Mutating an antibody Fv against a 2OG-Fe(II) oxygenase

The target was a 2OG-Fe(II) oxygenase: MFNWEPGRQGTGYEKLKIWNRWRYFSQFKWDIYLLRYPTGSGIPKHRDPVPKHRHYRLNIYLRNAKAGGVPEHDGAIISNRFFTLFRPDIHEHSVSTVTVGTRYVLSIGLSKLVVE

The starting Fv, with VH and VL each numbered sequentially: VH: DVQLQESGPSLVKPSQTLSLTCSVTGDSVKDFSLSWIRKFPGNRLEYMGYVAFDGETAYNPSLKSRISITRDTSKNQYYLDLNSVTTEDTATYYCANVNLTYWGQGTLVTVSA VL: DIVLTQSPATLSVTPGNSVSLSCRASQSVGDEVHWYQQKSHESPRLLIKYASTLMSGIPSRFRGRGRGTRFRLSINSVETEDFGMYFCQQTEDYPLTFGGGTKLEIK

Backbone model:
């Protein structure tokens, strides 16, 4: 069942969980979200630590806002105008306020269990 | 689980400044982004503007330099100031999140001599 | 400014019948039209986002369609709690604007 849910903060971005059916591998967790950033929304600077896991995120930019909604990352494995692959568990990241239009991102996460 | 509540005077004289407060309570309101909307007699809605989590503001050009939206994040309070009001500013004023999914109850402000 | 024109201004209907409300934009807004209901003495309630996405908790008798400049809100088998004002709103360009509204009333 696909339902749009608010993001963690009252900043207005939304998420739609698409998939999490690859749980039979005990060392790996996968997720797929569609993210939507309406006008006036964004994400404050933050990290997303996952206990006992390394966390990787691939953000694929499906539709940019007409203005604002600029992603920032302290670090990235690969970043270009089409996507960013990064470690949200160790690097701070943010999205500036969308001032015109709506931003859409397909976000694919992998969390790998770290022994020890 | 977010609640919004407008407060302020219900009567303002022409040429004065209309000042309203929106108080935000509930879970996860630290970086809240807030909009002001008004409804005129005759049921016409006007989007007035917002202040976002990062302090970014945007105002309806129809309000030009008369409007100011500010915030006090330590109190989770948001403020609307509308200068030089006329009877045409008589309306019910609402605060809401920028998604317009949570609304306050609204407060009627009458501008009259 | 993008002007949203709603028609009809007033729609009288007997409960159980179906209705369709129109919203026309002065220029293309893609899918960035949203529908609100406002009952007497209540705050507006978001029904539909992005032309066709029904909000959680809204009855399935409500349906939105449209893209570009023409949008419709349909209510199958109107119930007594559905009477009130209906507004469309666009978020394609600033300033954000609302339509003039359609009053749905009992016939």
């Amino acid at each position: 069942m696909f339902n749009w849910e608010p993001g963690r903060q009252g900043t207005g971005y939304e998420k739609l969980k698409i998939w999490n059916r690859w749980r039979y591998f005990s060392q790996f967790k996968w997720d797929i979200y569609l993210l939507r950033y309406p006008t006036g929304s964004g994400i404050p600077k933050h990290r997303d630590p996952v206990p006992k896991h390394r966390h990787y995120r691939l953000n694929i930019y499906l539709r940019n806002a007409k203005a604002g909604g600029v992603p920032e990352h302290d670090g990235a494995i690969i970043s270009n105008r089409f996507f960013t692959l990064f470690r949200p568990d160790i690097h701070e990241h943010s999205v500036s306020t969308v001032t015109v239009g709506t931003r859409y991102v397909l976000s694919i996460g992998l969390s790998k269990l770290v022994v020890e | 689980d977010v609640q919004l509540q407008e407060s302020g005077p219900s009567l303002v004289k022409p040429s004065q400044t209309l000042s309203l407060t929106c108080s935000v309570t509930g879970d996860s309101v630290k970086d809240f982004s807030l909009s002001w909307i008004r409804k005129f007699p005759g049921n016409r809605l006007e989007y007035m503007g917002y202040v976002a989590f990062d302090g970014e503001t945007a105002y309806n050009p129809s309000l030009k330099s008369r409007i100011s939206i500010t915030r006090d994040t330590s109190k989770n309070q948001y403020y609307l100031d509308l200068n030089s009001v006329t009877t045409e500013d008589t309306a019910t004023y609402y605060c809401a999140n920028v998604n317009l999914t949570y609304w306050g109850q609204g407060t009627l402000v009458t501008v009259s001599a | 400014d993008i002007v949203l024109t709603q028609s009809p201004a007033t729609l009288s209907v007997t409960p159980g019948n179906s209705v369709s409300l129109s919203c026309r934009a002065s220029q293309s807004v893609g899918d960035e039209v949203h529908w609100y209901q406002q009952k007497s003495h209540e705050s507006p309630r978001l029904l539909i986002k992005y032309a066709s996405t029904l909000m959680s908790g809204i009855p399935s008798r409500f349906r939105g369609r449209g893209r570009g400049t023409r949008f419709r809100l349909s209510i199958n088998s109107v119930e007594t709690e559905d009477f009130g004002m209906y507004f469309c709103q666009q978020t394609e360009d600033y300033p954000l604007t609302f339509g003039g509204g359609t009053k749905l009333e009992i016939k």

All structures and binding effects here were computed, and it would take experiments to confirm them.

1. VH p.Ser28Tyr/p.Ser33Leu/p.Val98Ser with VL p.Tyr94Glu was predicted to impair binding severely, so the starting Fv remained the baseline. VH Val98 had rested against target Gly40, while VH Ser33 had grazed target Gly10, Thr11 and Gly40. The candidate could not be placed reliably. Crowding by leucine or loss of the valine contact was plausible, but no mutation was isolated.

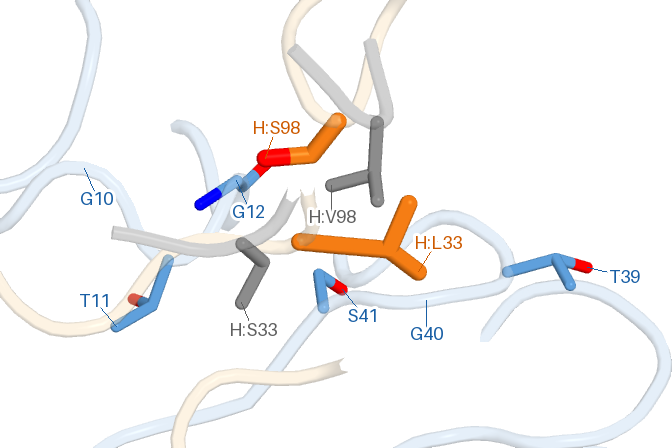
VH p.Val98Ser/p.Ser33Leu overlaid on the baseline pose near target Gly10, Thr11 and Gly40, with old side chains gray, new ones orange and target residues blue. Throughout, dashed lines are the polar contacts of just the one model drawn; the text follows the consensus of the predictions, so the two can differ.

2. VH p.Asp31Asn/p.Phe53Ile with VL p.Glu92Phe/p.Asp93Asn had far lower predicted affinity. In CDR-H2, VH Phe53 had covered target Thr11, Gly42, Ile43 and Pro44, whereas isoleucine reached only Thr11 and Pro44. VH Asn31 lost contact with target Pro44, and VL Phe92 replaced a salt bridge to target Lys66 with packing. Any of these losses could have contributed.

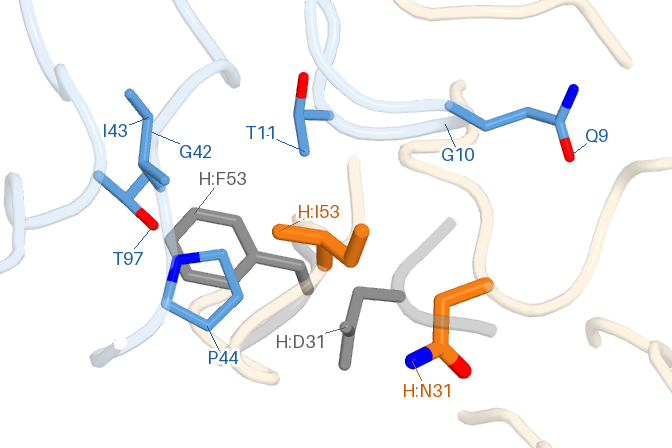
VH p.Phe53Ile/p.Asp31Asn beside target Gln9, Thr11, Gly42, Ile43 and Pro44.

3. VH p.Ala58Arg with VL p.Glu32Asp/p.Thr53Asp/p.Glu92Asp roughly matched the baseline in silico and was not kept. VL Asp32 and Asp53 gained salt bridges to target Arg63 and Arg36, respectively. VH Arg58 hydrogen-bonded to the target Thr99 backbone, and VL Asp92 added a backbone hydrogen bond to target Lys66. VL Tyr50 lost its hydrogen bond to target Thr102, perhaps offsetting these gains.

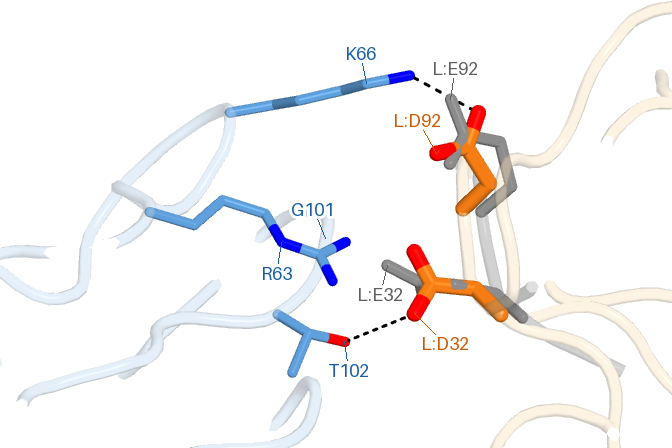
VL p.Glu32Asp/p.Glu92Asp with target Arg63, Lys66 and Thr102.

4. VL p.Gly30Arg left predicted affinity about the same and was set aside. This CDR-L1 glycine had made no consistent contact, while arginine lay against target Arg63. Arginines can stack, but repulsion between their charges may have cancelled the benefit.

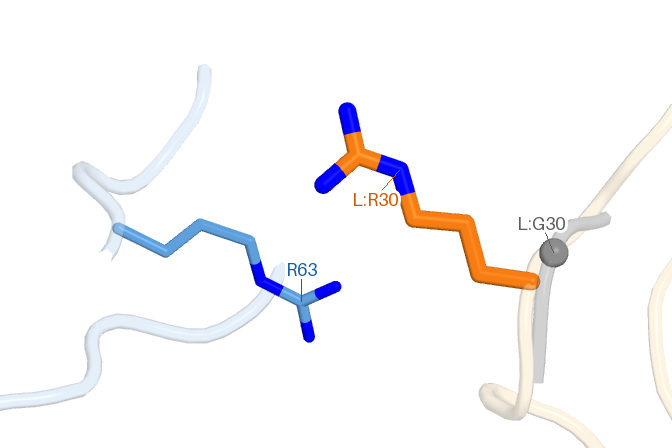
VL p.Gly30Arg next to target Arg63.

5. VH p.Phe53Gln with VL p.Tyr50Asn/p.Thr53Val/p.Glu92Leu underperformed badly in silico. No dependable binding geometry emerged. The mutations removed the VH ring over target Gly42 to Pro44, the VL ring against target Arg36 and Thr102, and the acid paired with target Lys66, probably too much to lose together.

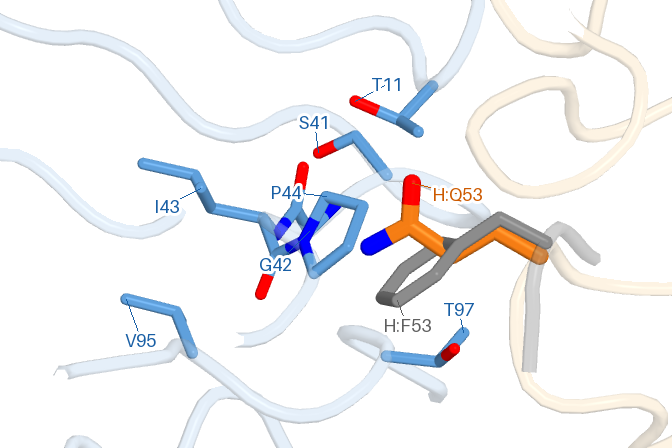
VH p.Phe53Gln superimposed on the baseline pose, with target Thr11, Gly42, Ile43 and Pro44.

6. VL p.Lys49Arg made no appreciable difference to predicted binding, and the baseline stood. At this framework position, either residue formed a salt bridge with target Glu14 while sitting near the positive target Arg36, so both the attraction and the likely repulsion remained.

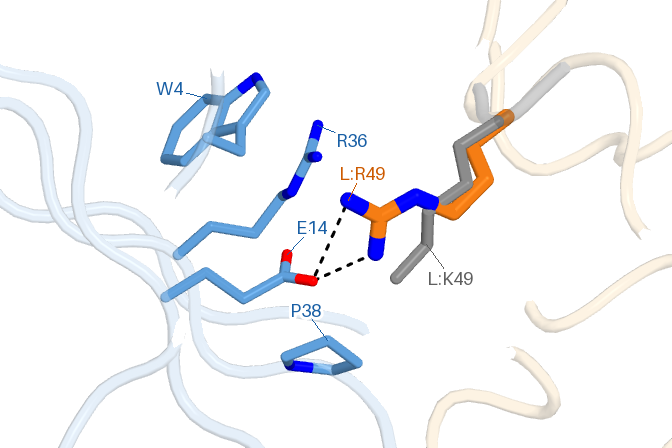
VL p.Lys49Arg near target Glu14 and Arg36.

7. VH p.Asp31Tyr with VL p.Tyr94Trp was predicted to improve binding and became the baseline. In CDR-H1, aspartate had contacted only target Pro44, but the larger tyrosine also reached Gln9 and Thr11. VL Trp94 merely brushed target Thr99 and Val100. The broader coverage by tyrosine seemed the likelier cause, although neither mutation was tried alone.

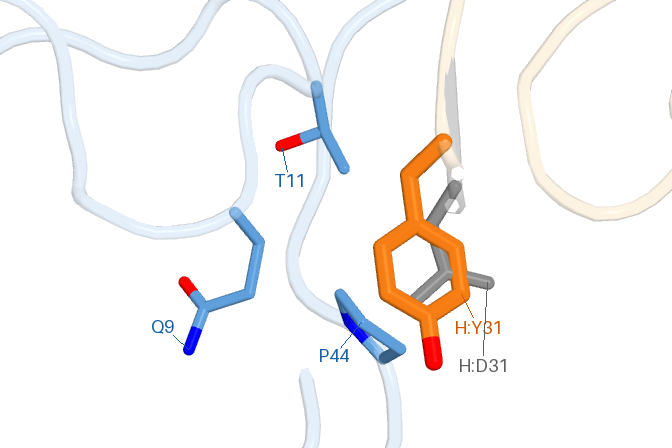
VH p.Asp31Tyr with target Gln9, Thr11 and Pro44.

8. With VH p.Ser33Arg, predicted affinity fell sharply. Serine had sat close to target Thr11 and Gly40, touching them only lightly, and the arginine candidate yielded no trustworthy complex. A long, charged side chain probably could not fit so near the target backbone.

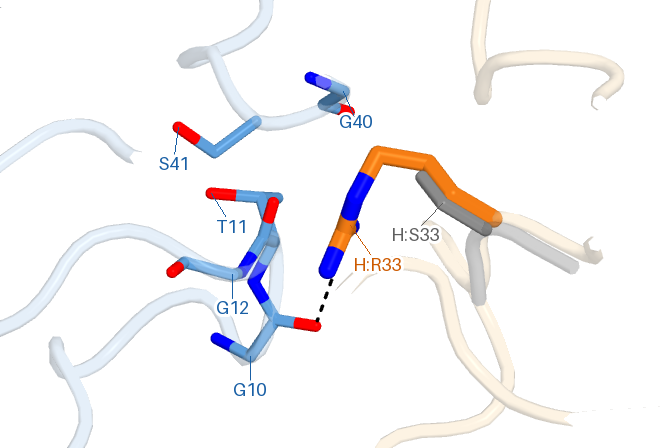
VH p.Ser33Arg near target Gly10, Thr11, Gly12 and Gly40.

9. VL p.Tyr50Trp performed about as well as the baseline in silico and was not adopted. In CDR-L2, tryptophan kept the packing against target Arg36 and Thr102 and added Pro38. However, the hydrogen bond to Thr102 disappeared, as did the salt bridge from VL Asp31 to target Arg63, suggesting an even trade.

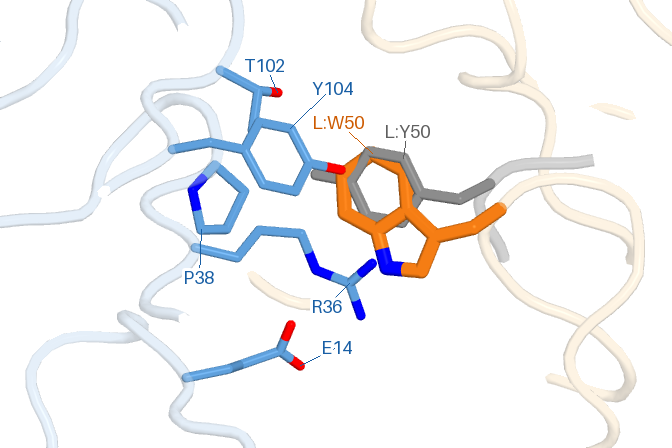
VL p.Tyr50Trp beside target Arg36, Pro38 and Thr102.

10. VL p.Asp31Leu/p.Glu92Ala was roughly neutral for predicted affinity, leaving the baseline in place. These positions gave up salt bridges to target Arg63 and Lys66, though VL Ala92 made a backbone hydrogen bond to Lys66. VH Tyr31 also lost target Thr11, and VL Tyr50 lost target Thr102. The contacts did not explain why this cost so little.

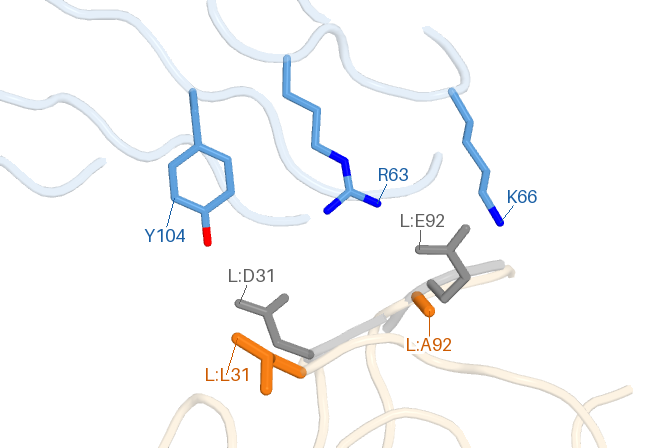
VL p.Glu92Ala/p.Asp31Leu with target Arg63 and Lys66.

11. VH p.Phe53Trp lowered predicted affinity. Tryptophan touched target Thr11, Gly42, Ile43 and Pro44 just as phenylalanine had, so the contacts offered no explanation. The larger ring may simply have fitted less comfortably.

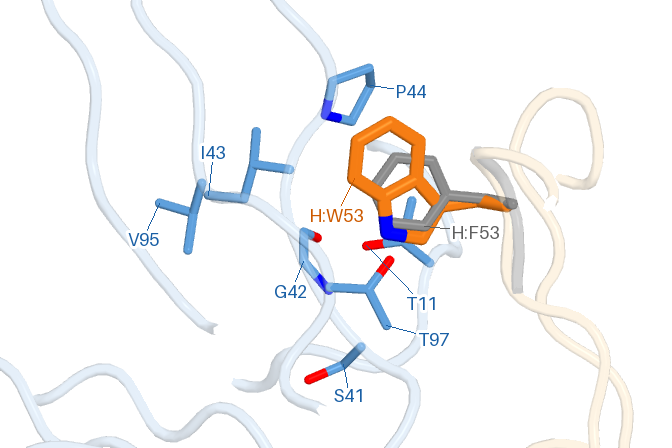
VH p.Phe53Trp against target Thr11, Gly42, Ile43 and Pro44.

12. VH p.Ala58Lys outperformed the baseline in silico and was carried forward. Alanine at this CDR-H2 position had made no lasting contact, whereas lysine lay against target Thr99. It formed no salt bridge to the target, suggesting that its reach was what helped.

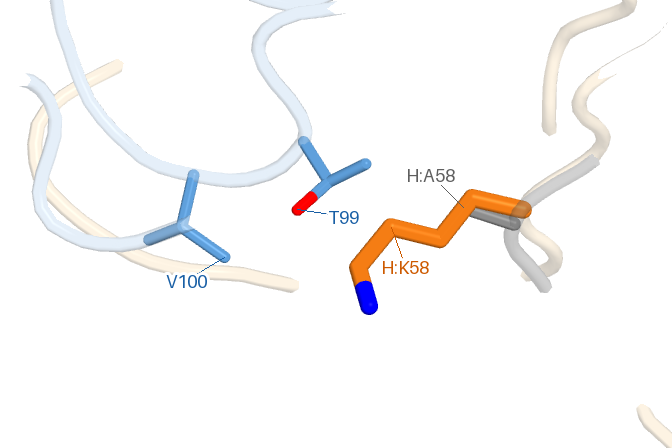
VH p.Ala58Lys near target Thr99 and Val100.

13. VL p.Gly30Arg/p.Glu32Asp/p.Thr91Ser/p.Glu92Asp gave higher predicted affinity and became the baseline. In CDR-L3, VL Glu92 had paired only with target Lys66, but the shorter aspartate bridged both Arg63 and Lys66 and added a backbone hydrogen bond to Lys66. VL Asp32 kept the bonds that glutamate by then made to target Arg63 and Thr102, and VL Ser91 made only light contact. VL Arg30 met target Arg63, and VL Trp94 settled against target Val100. Meanwhile, VL Tyr50 lost target Thr102, and VL Asp93 lost a salt bridge to Lys66. The rearranged charge network plausibly helped, but both aspartates had also appeared in the neutral candidate 3, so context seemed to matter.

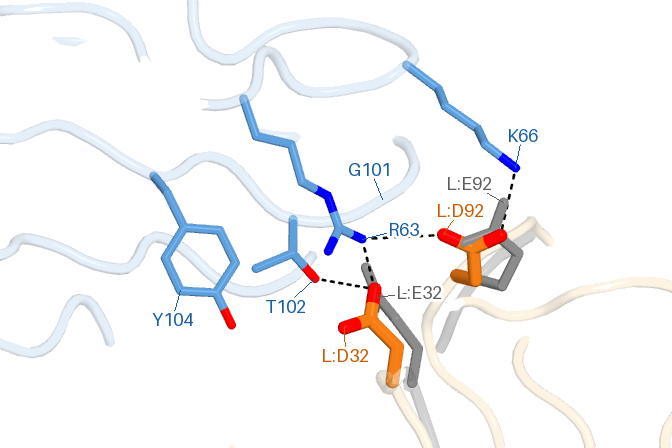
VL p.Glu92Asp/p.Glu32Asp among target Arg63, Lys66, Thr102 and Tyr104.

14. VH p.Phe53Asp with VL p.Lys49Arg was predicted to impair binding greatly. Aspartate hydrogen-bonded to target Thr97 but lost all of the ring's packing. The Fv shifted, gaining contacts at target Thr39 and Thr99 while VH Tyr31 left target Gln9, Thr11 and Pro44. Because the VL mutation had been neutral alone, replacing phenylalanine was the probable cause.

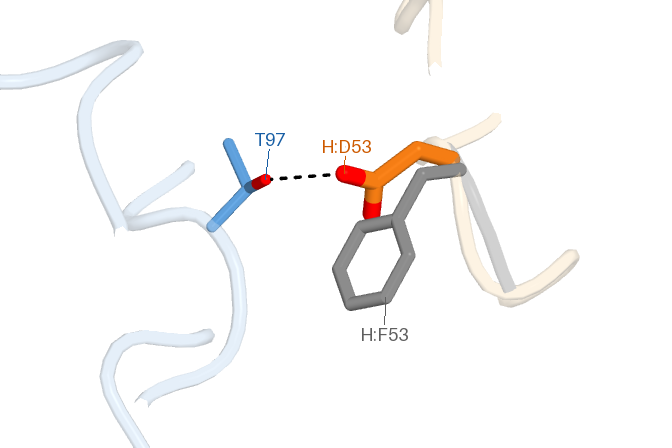
VH p.Phe53Asp near target Thr97, with the baseline Fv overlaid on the new pose.

15. VH p.Asn99His underperformed in silico. In CDR-H3, histidine preserved the hydrogen bond to the target Gly12 backbone and added contacts with Glu14 and Pro38. However, VH Ser33 lost the hydrogen bond it made in the baseline to the target Thr11 backbone. The bulkier ring may have disturbed that close fit.

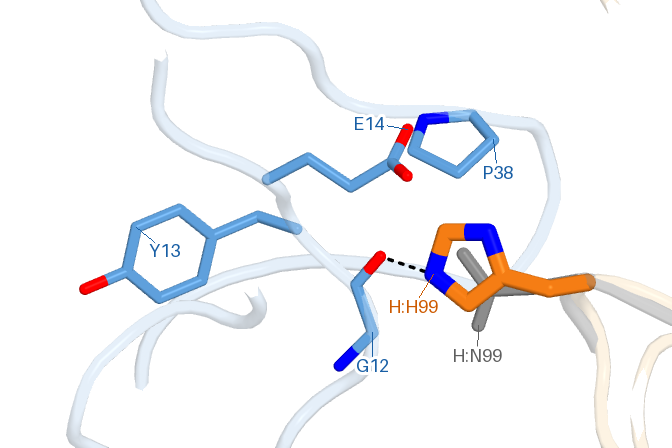
VH p.Asn99His with target Gly12, Glu14 and Pro38.

16. For VH p.Tyr50Phe with VL p.Ser91His, predicted affinity was essentially unchanged, and neither was kept. Phenylalanine retained the contacts with target Gly40 and Thr97, suggesting that the hydroxyl was dispensable. VL His91 hydrogen-bonded to target Thr102 and VL Leu96 met target Thr39, but VH Ser33 lost its bond to target Thr11.

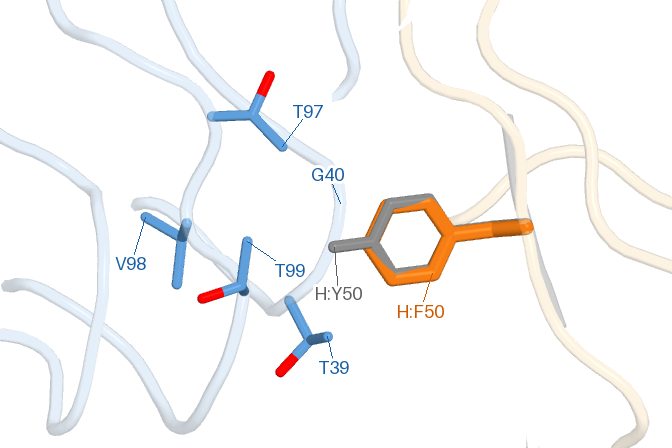
VH p.Tyr50Phe beside target Gly40 and Thr97.

17. VH p.Lys58Glu with VL p.Asp32Ser/p.Tyr50Asn/p.Leu96Phe fell far below the baseline in silico. Its placement was too uncertain to assign contacts. It reversed the charge beside target Thr99, removed an acid paired with target Arg63, took the ring off target Arg36 and added bulk near target Thr39. Their individual effects could not be separated.

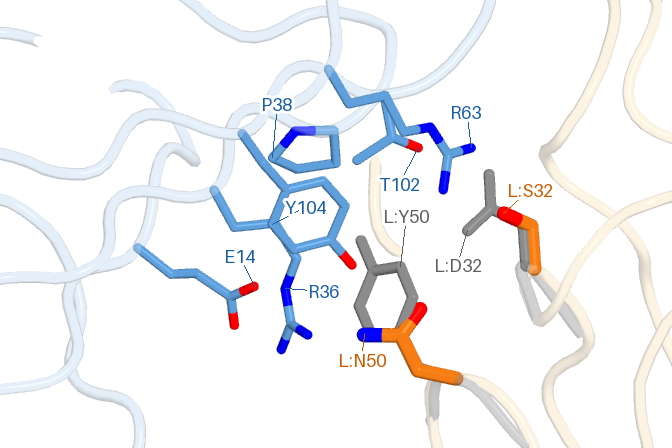
VL p.Tyr50Asn/p.Asp32Ser overlaid on the baseline pose near target Arg36, Arg63 and Thr102.

18. VH p.Phe53Val with VL p.Asp32Glu had much lower predicted affinity. Valine kept target Thr11 and Pro44 but lost Gly42, Ile43 and Thr97, while VL Glu32 preserved the bonds to target Arg63 and Thr102. CDR-H1 contacts rearranged around target Gln9 and Gly10, and VL Trp94 lost target Val100. The missing phenyl ring was again the likeliest explanation.

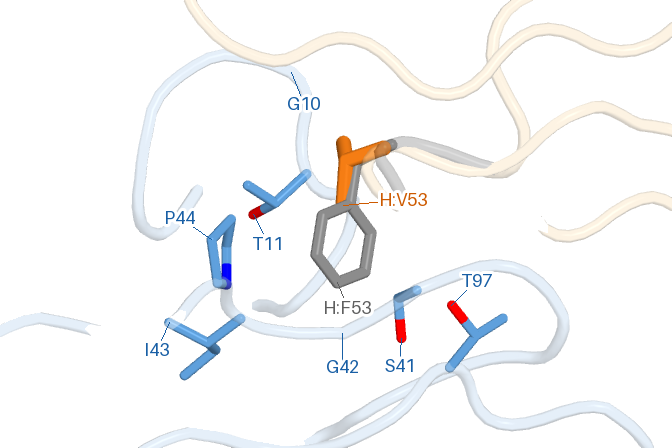
VH p.Phe53Val with target Thr11, Gly42, Ile43, Pro44 and Thr97.

Candidate 13 was the best design overall, with far higher predicted affinity than the start. It carried VH p.Asp31Tyr/p.Ala58Lys and VL p.Gly30Arg/p.Glu32Asp/p.Thr91Ser/p.Glu92Asp/p.Tyr94Trp.

Its sequence was: VH: DVQLQESGPSLVKPSQTLSLTCSVTGDSVKYFSLSWIRKFPGNRLEYMGYVAFDGETKYNPSLKSRISITRDTSKNQYYLDLNSVTTEDTATYYCANVNLTYWGQGTLVTVSA VL: DIVLTQSPATLSVTPGNSVSLSCRASQSVRDDVHWYQQKSHESPRLLIKYASTLMSGIPSRFRGRGRGTRFRLSINSVETEDFGMYFCQQSDDWPLTFGGGTKLEIK

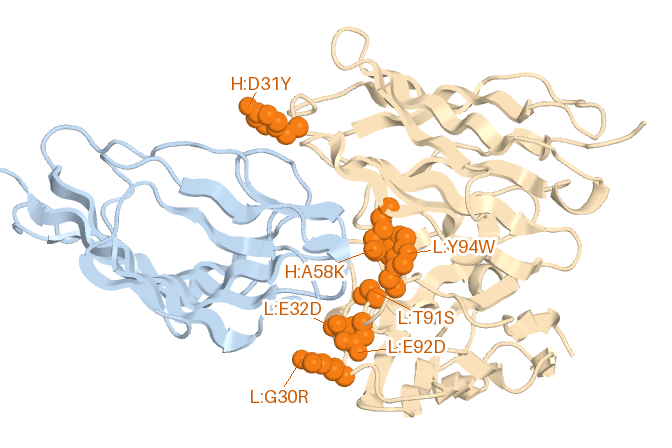
The whole final complex, with the target pale blue, the Fv pale orange and side chains that differ from the start as orange spheres.

On VH, the predictions favored Phe53 over target Thr11 and Gly42 to Pro44. Every candidate replacing it fared worse, although only tryptophan was tried alone. They also favored Tyr31 across target Gln9, Thr11 and Pro44, and Lys58 reaching target Thr99. A small Ser33 and a compact Asn99 suited the target backbone around Thr11, Gly12 and Gly40, while either tyrosine or phenylalanine served at VH position 50.

On VL, the favored combination placed short acids at positions 32 and 92 toward target Arg63 and Lys66, though some salt bridges there appeared dispensable. Either lysine or arginine at VL 49 paired with target Glu14, and either tyrosine or tryptophan at VL 50 covered target Arg36. The predictions argued against enlarging VH Ser33 or Asn99, replacing VH Phe53, or assuming that added contacts alone would improve binding.